A binder for this site has to cover exposed methionine, leucine and tyrosine side chains on a mostly helical surface while accommodating the polar and charged groups among them. The target is a bacterial DUSAM domain-containing protein, and the binder is a nanobody.

Target sequence: MSEKIDWDPIRALARRVIREGAPLVLDDDVRALLRRTAREVGISDANAEQALSTEVGALELLRESSRRITDGSNRLMDALHRMYRHQKAGDFDSARQEMRDVLSVEVVPHYREVAEGQLEDLEDEP

Starting nanobody: QVQLQESGGGLVQPGGSLRLSCAASGFTIDDYSMSWVRQAPGEGREWVSYILRGASLSYYADSVKGRFTIARDNVKNTLYLLMDSLKSDDTAVYYCARGRPGRLVIIDDEDFDVWGQGTQVTVSS

Backbone model:
């Protein structure tokens, strides 16, 4: 059974800590959330554990994880919109290239999987 | 029977906040890309935000970016729109809409196959 990605908890934590200035309180639930999110955004377990050994490192882990989620989401969604317009215009080579361009820079596995799936769907086009 | 039911609209002062809810029945909300669309009096429909099916990916119109947050609760089968820093220009009927089956990217009005009845948001002093 595959587990579904749910970034609402990390977004809520980032909002409280980064945007609203609340202190990052590293209880067991927050540590587990940061570890899980780090894996989900392509940060190695070793790097995540090193970050979590200090309060400064944990804050940087939260910031970097949040950055990858937001920046990757914006990049992928912009590319998907360009891909869709190329498809509607019948330009399937450009549509595929939009997804290849995402894959050339994206490190977040979930975002890579979306792009790879779109490329596979476009293989049946002329 | 497939239905979308919006709630949470109301009268709010400028700078205020509201949370809109869209309860889905007859289908699993995570299987579809889902959108909020608004219509001000005398205007055409304006796309606000959507969230991609099966993914934690969302996209926002420039007019609401940084102020609105779309969220999906798969346990409650409900779509949300958290609206902060509301302005008079946000006054509109807000609709929840479901993307057509199999569509990942939903850009144009024809990409939606199910609409809610709408909830009125009024931003006035």
């Amino acid at each position: 059974m595959s587990e579904k990605i749910d970034w609402d908890p990390i977004r809520a934590l980032a909002r409280r800590v980064i945007r609203e200035g609340a202190p990052l309180v590293l209880d067991d639930d927050v540590r587990a959330l940061l570890r899980r999110t780090a894996r989900e955004v392509g940060i190695s377990d070793a790097n995540a554990e090193q970050a979590l050994s200090t309060e400064v490192g944990a804050l940087e882990l939260l910031r970097e994880s949040s950055r990858r989620i937001t920046d990757g989401s914006n990049r992928l969604m912009d590319a998907l919109h360009r891909m869709y317009r190329h498809q509607k215009a019948g330009d399937f080579d450009s549509a595929r290239q939009e997804m290849r361009d995402v894959l050339s820079v994206e490190v977040v596995p979930h975002y890579r999987e979306v792009a790879e799936g779109q490329l596979e769907d476009l293989e049946d086009e002329p | 029977q497939v239905q979308l039911q919006e709630s949470g609209g109301g009268l709010v002062q400028p700078g205020g906040s509201l949370r809109l809810s869209c309860a889905a029945s007859g289908f699993t909300i995570d299987d579809y890309s889902m959108s909020w669309v608004r219509q001000a009096p005398g205007e055409g429909r304006e796309w606000v935000s959507y969230i991609l099916r099966g993914a934690s990916l969302s996209y926002y119109a420039d007019s609401v970016k940084g102020r609105f947050t779309i969220a999906r609760d798969n346990v409650k089968n409900t779509l949300y729109l958290l609206m902060d820093s509301l302005k008079s220009d946000d006054t509109a009927v807000y609709y929840c809409a479901r993307g057509r089956p199999g569509r990942l990217v939903i850009i144009d009005d024809e990409d939606f196959d199910v609409w809610g009845q709408g909830t009125q948001v009024t931003v006035s002093s």

All structures and changes in binding described here come from computation, not experiment. Residues are numbered sequentially along each chain, with no antibody scheme. Every edit is to the binder, and each variant is built on and compared with the best design so far.

Q: What do Y50L, Y59H and L104N do to the starting design?

A: Predicted binding is far weaker. Both binder tyrosines originally lie against target M77 and H81, with Y50 hydrogen-bonding to the histidine, while binder L104 meets target Q118. The variant cannot be placed reliably, but smaller side chains plausibly cover this surface less well.

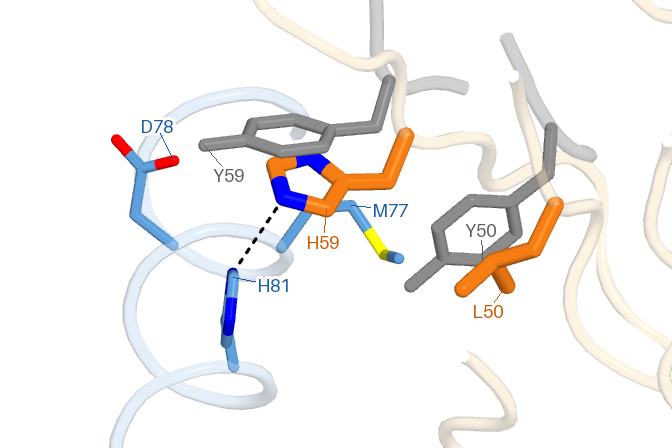
Y59H and Y50L are shown near target M77, D78 and H81, with old side chains gray, new ones orange and target residues blue. In every panel, a dashed line is a polar contact in that particular model; some don't hold up in repeat predictions, and the text doesn't count them.

Q: How does R103T in CDR3 fare?

A: It is computed to be about neutral and is not kept. Neither side chain touches the target steadily. Elsewhere, the binder loses contacts, including the E110 salt bridge to target K88, but gains a bridge from its D84 to target R15.

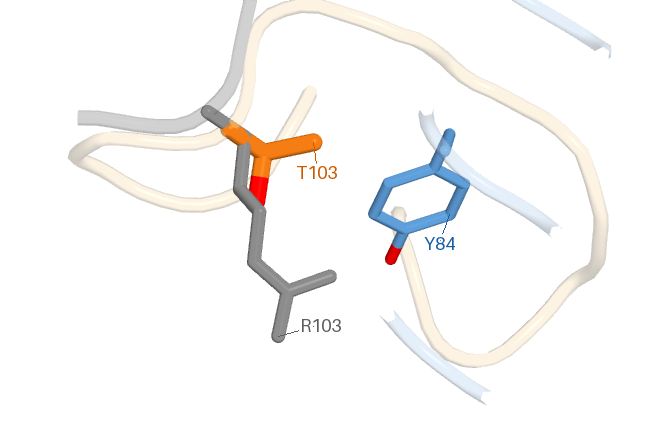
R103T is shown with target Y84.

Q: What about S56I, R103I and L104D?

A: Together they are expected to hurt. Isoleucine lacks the hydroxyl that binder S56 offers to the backbone of target I5, and aspartate puts a charge where leucine rested on target Q118. Either could matter, though no dependable structure emerges.

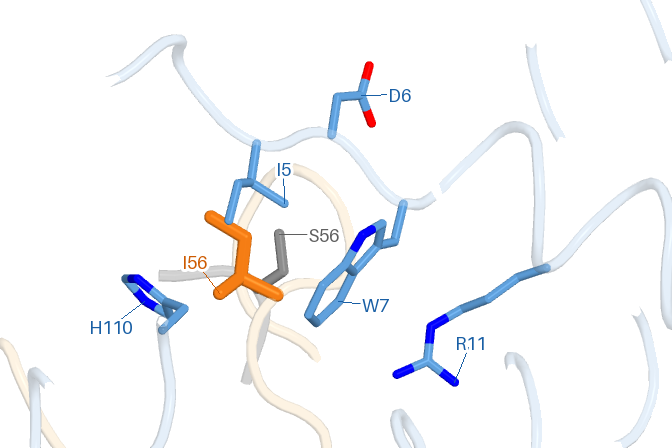
S56I is shown near target I5, W7 and R11.

Q: What follows from Y50N, A55L and I107S?

A: The modelled interaction gets much weaker, and the binder's placement becomes uncertain. Beforehand, binder A55 touches target H110, while Y50 and I107 between them cover target M77, H81 and Y84. Small polar replacements may give up that coverage, but no edit can be blamed alone.

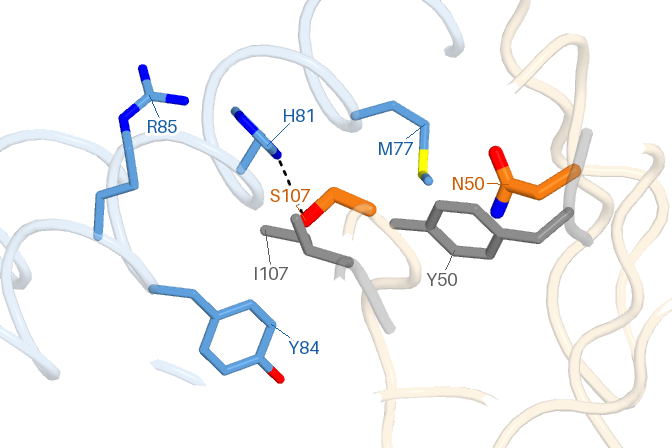
Y50N and I107S are shown with target M77, H81 and Y84.

Q: How do Y50Q and S56H perform together?

A: They are expected to reduce affinity. Binder H56 keeps the hydrogen bond to the target I5 backbone and lies against target I5, D6 and W7. Binder Q50, however, only grazes target M77 and loses the tyrosine's hold on target H81, which may outweigh those gains.

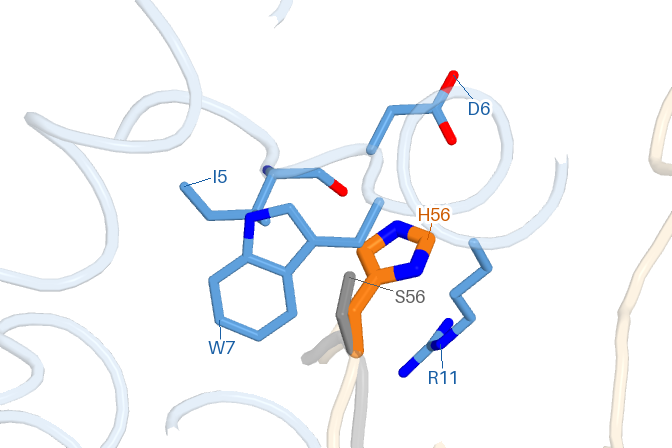
S56H is shown beside target I5, D6 and W7.

Q: What is the effect of V105Y?

A: It is computed to be highly unfavorable. Binder V105 sits against target L80 and Y84. No reliable arrangement is found with tyrosine, suggesting that its ring is too large for the space.

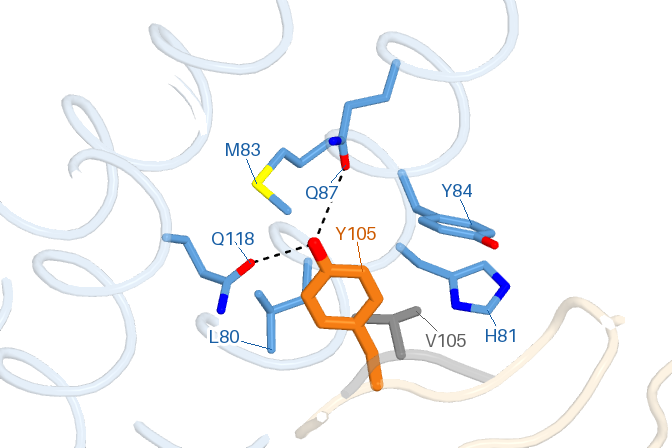
V105Y is shown among target L80, M83, Y84 and Q118.

Q: What happens with L52N in CDR2?

A: Predicted binding is stronger, making this the best design so far. Asparagine gives up the leucine's contact with target M77, and the binder shifts. Its G54 gains a backbone-to-backbone hydrogen bond with target W7, and its W47 replaces Y50 against target H81. The benefit may come from this repositioning, even though binder R53 approaches the like-charged target K4.

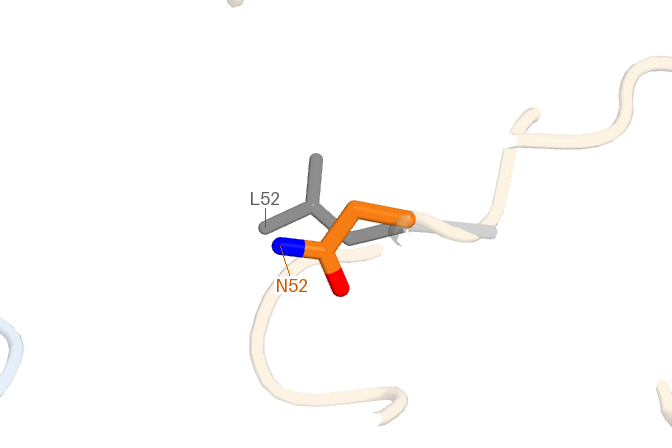
L52N is shown with the old binder superimposed on the new pose.

Q: And if S58Y is added?

A: The modelled interaction stays about the same, so serine remains. The tyrosine lies against target R11, I69, T70 and S73 and hydrogen-bonds to that threonine. The contacts do not explain why this extra coverage brings no advantage.

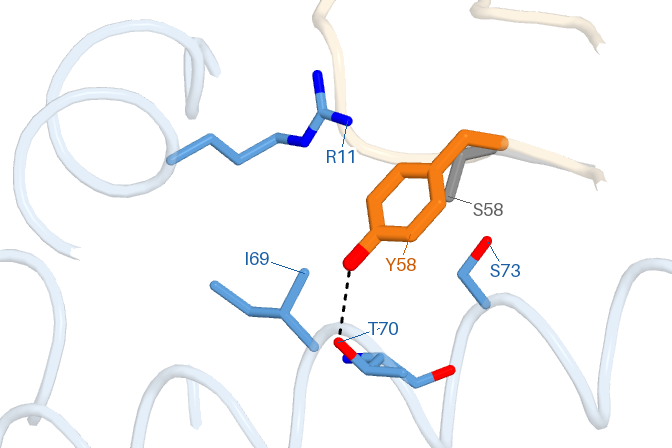
S58Y is shown with target R11, I69, T70 and S73.

Q: What do N52L, S58A and G102R do?

A: They are computed to be unfavorable. Binder L52 returns to target M77, but backbone hydrogen bonds from binder positions 54 and 58 to target W7 and S73 disappear. Binder R102 merely brushes target Q118 and D121. The earlier shift appears to be undone.

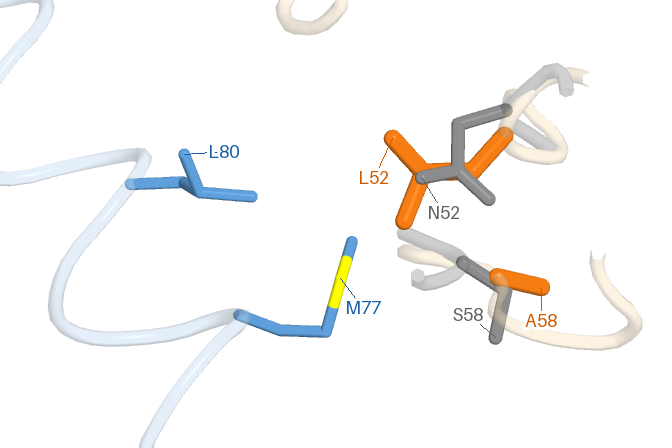
S58A and N52L are shown near target M77 and L80, with the old binder superimposed on the new pose.

Q: How does S56G compare?

A: Predicted binding is weaker. In the shifted binder, S56 touches target W7 and H110 and hydrogen-bonds to target H110 and Y111. Glycine makes only a backbone hydrogen bond to target R11. Lost contact and a more flexible loop are both plausible costs.

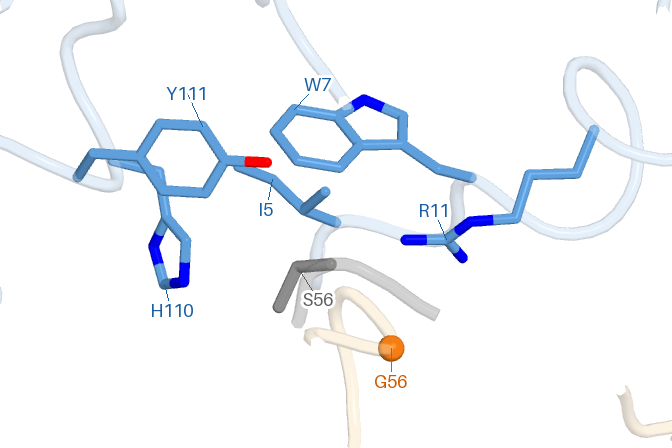
S56G is shown with target W7, R11, H110 and Y111.

Q: What comes of pairing Y50N with A55W?

A: The pair is expected to hurt greatly. Binder Y50 rests on target M77, and binder A55 fits against target W7 and D8. Asparagine may be too short or tryptophan too bulky, but there is no trustworthy structure to decide.

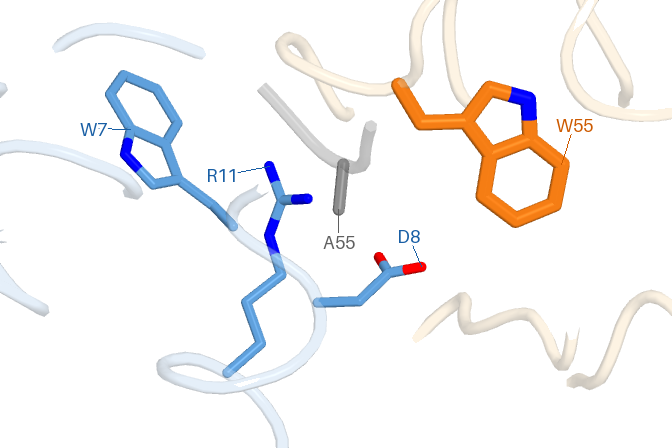
A55W is shown beside target W7, D8 and R11.

Q: What about R53E, L57Q and Y59I?

A: The modelled interaction gets far weaker, with no settled placement. Glutamate should relieve repulsion from target K4. Any such benefit is probably outweighed by disturbing binder L57, which contacts target L76, M77 and Y111, or binder Y59, which contacts target M77 and H81.

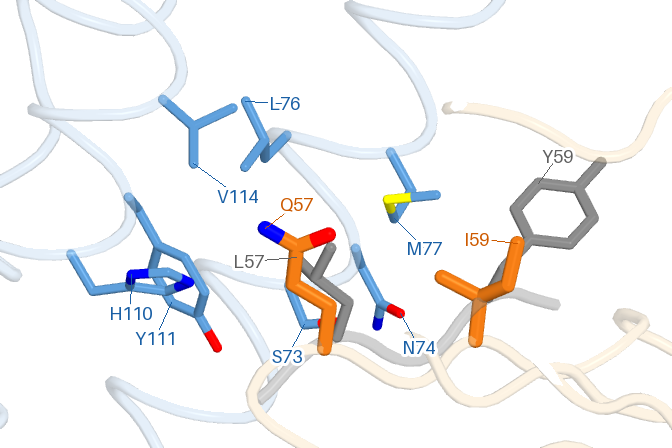
L57Q and Y59I are shown near target L76, M77 and Y111.

Q: How do G54Y and A55S fare?

A: They are expected to enhance affinity greatly, and both are carried forward. Binder Y54 keeps the backbone bond to target W7 and adds contact with target K4, I5 and H110. Binder S55 retains the alanine's contacts and adds a hydrogen bond to target D8, while binder Y59 gains one to target D78. Adding contacts while preserving the loop's backbone bonds may explain the gain, though neither edit is tested alone.

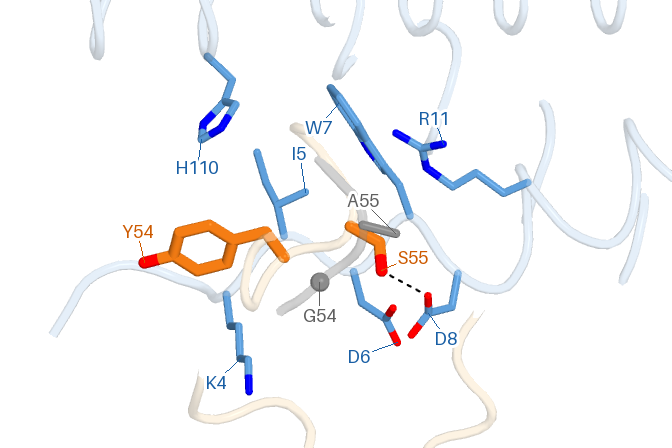
G54Y and A55S are shown with target K4, I5, W7, D8 and H110.

Q: What results from N52L, S56P and I106V?

A: The modelled interaction gets stronger, and this becomes the best design so far. Binder L52 again meets target M77, P56 rests on target I5, and V106 makes no lasting contact. The binder shifts, loosening its Y54 while gaining hydrogen bonds from S55 to target H110 and from D108 to target Y84. Proline may stiffen the loop, but credit cannot be assigned. The preference at position 52 seems to depend on its surroundings.

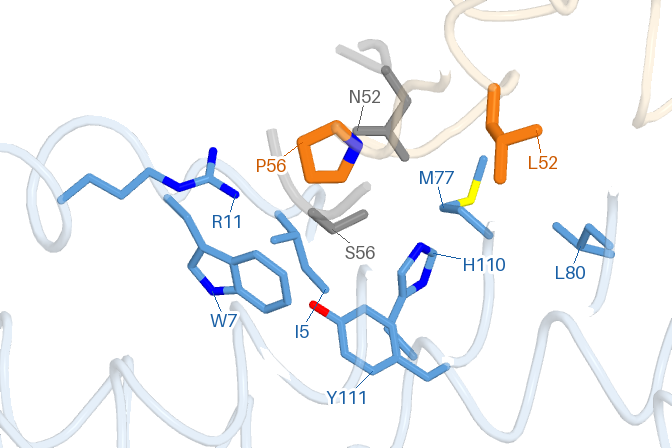
S56P and N52L are shown with target I5, M77 and H110.

Q: What is the effect of Y54E, S55A and I107E?

A: They are expected to reduce affinity. Binder E54 only skims target H110, and A55 loses the hydrogen bond to it. Binder E107 gains a hydrogen bond to target H81 and still touches target Y84, but partly burying its charge may be costly.

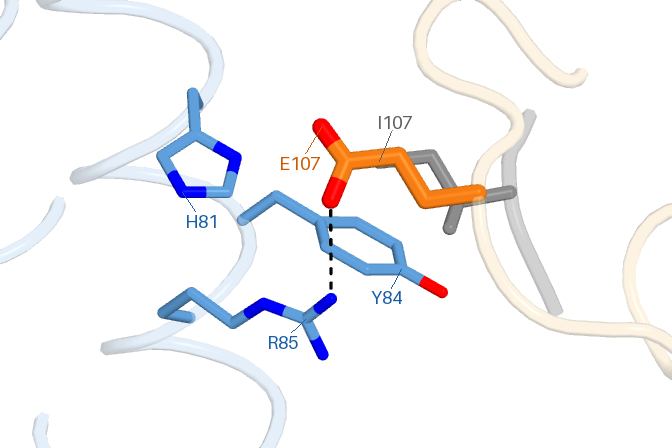
I107E is shown near target H81, Y84 and R85.

Q: How do L57Q, D108G and E110D perform?

A: Predicted binding is much weaker, and the complex cannot be modelled with confidence. Glutamine puts a polar group where leucine met target S73, M77 and Y111. Glycine removes a carboxylate serving target Y84 and K88, and aspartate shortens the lysine's other salt-bridge partner. Any of these could contribute.

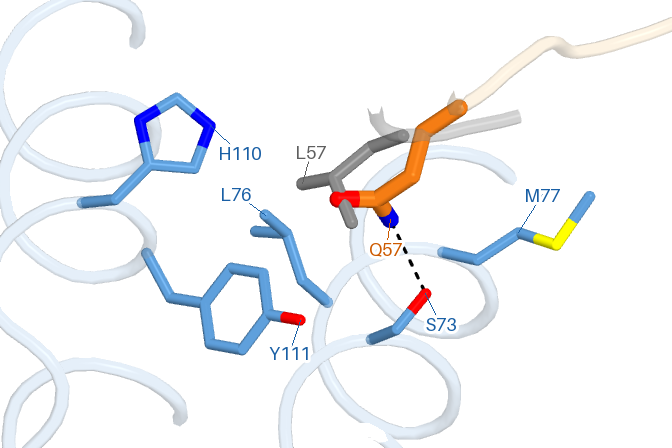
L57Q is shown with target S73, M77 and Y111.

The best design overall carries G54Y, A55S, S56P and I106V, with leucine restored at position 52. Its predicted binding is far stronger than that of the start, and its interface is modelled with confidence.

Final sequence: QVQLQESGGGLVQPGGSLRLSCAASGFTIDDYSMSWVRQAPGEGREWVSYILRYSPLSYYADSVKGRFTIARDNVKNTLYLLMDSLKSDDTAVYYCARGRPGRLVVIDDEDFDVWGQGTQVTVSS

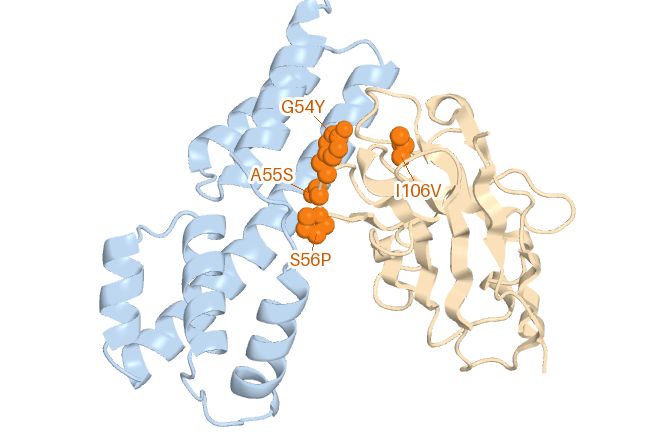
The final complex is shown with the target pale blue, the binder pale orange and side chains that differ from the start as orange spheres.

The predictions favor a binder that surrounds target M77 with aromatic and aliphatic side chains: tyrosines at 50 and 59, leucine at 57 and, depending on context, leucine at 52. In CDR3, the modelled interface uses aliphatic L104, V105 and I107 to cover target L80 and Y84, and acidic D108, E110 and D111 to engage target K88 and Y84. Near the target's N-terminal segment and H110, the favored loop has tyrosine at 54, serine at 55 and proline at 56, each supported only in combination with other edits.

The clearest things to avoid, according to the predictions, are tyrosine at 105 and glycine at 56. Combined edits also argue, less directly, against smaller replacements for tyrosines 50 and 59, bulky residues at 55, polar residues at 57, 104 or 107, and trimming the acids that reach target K88.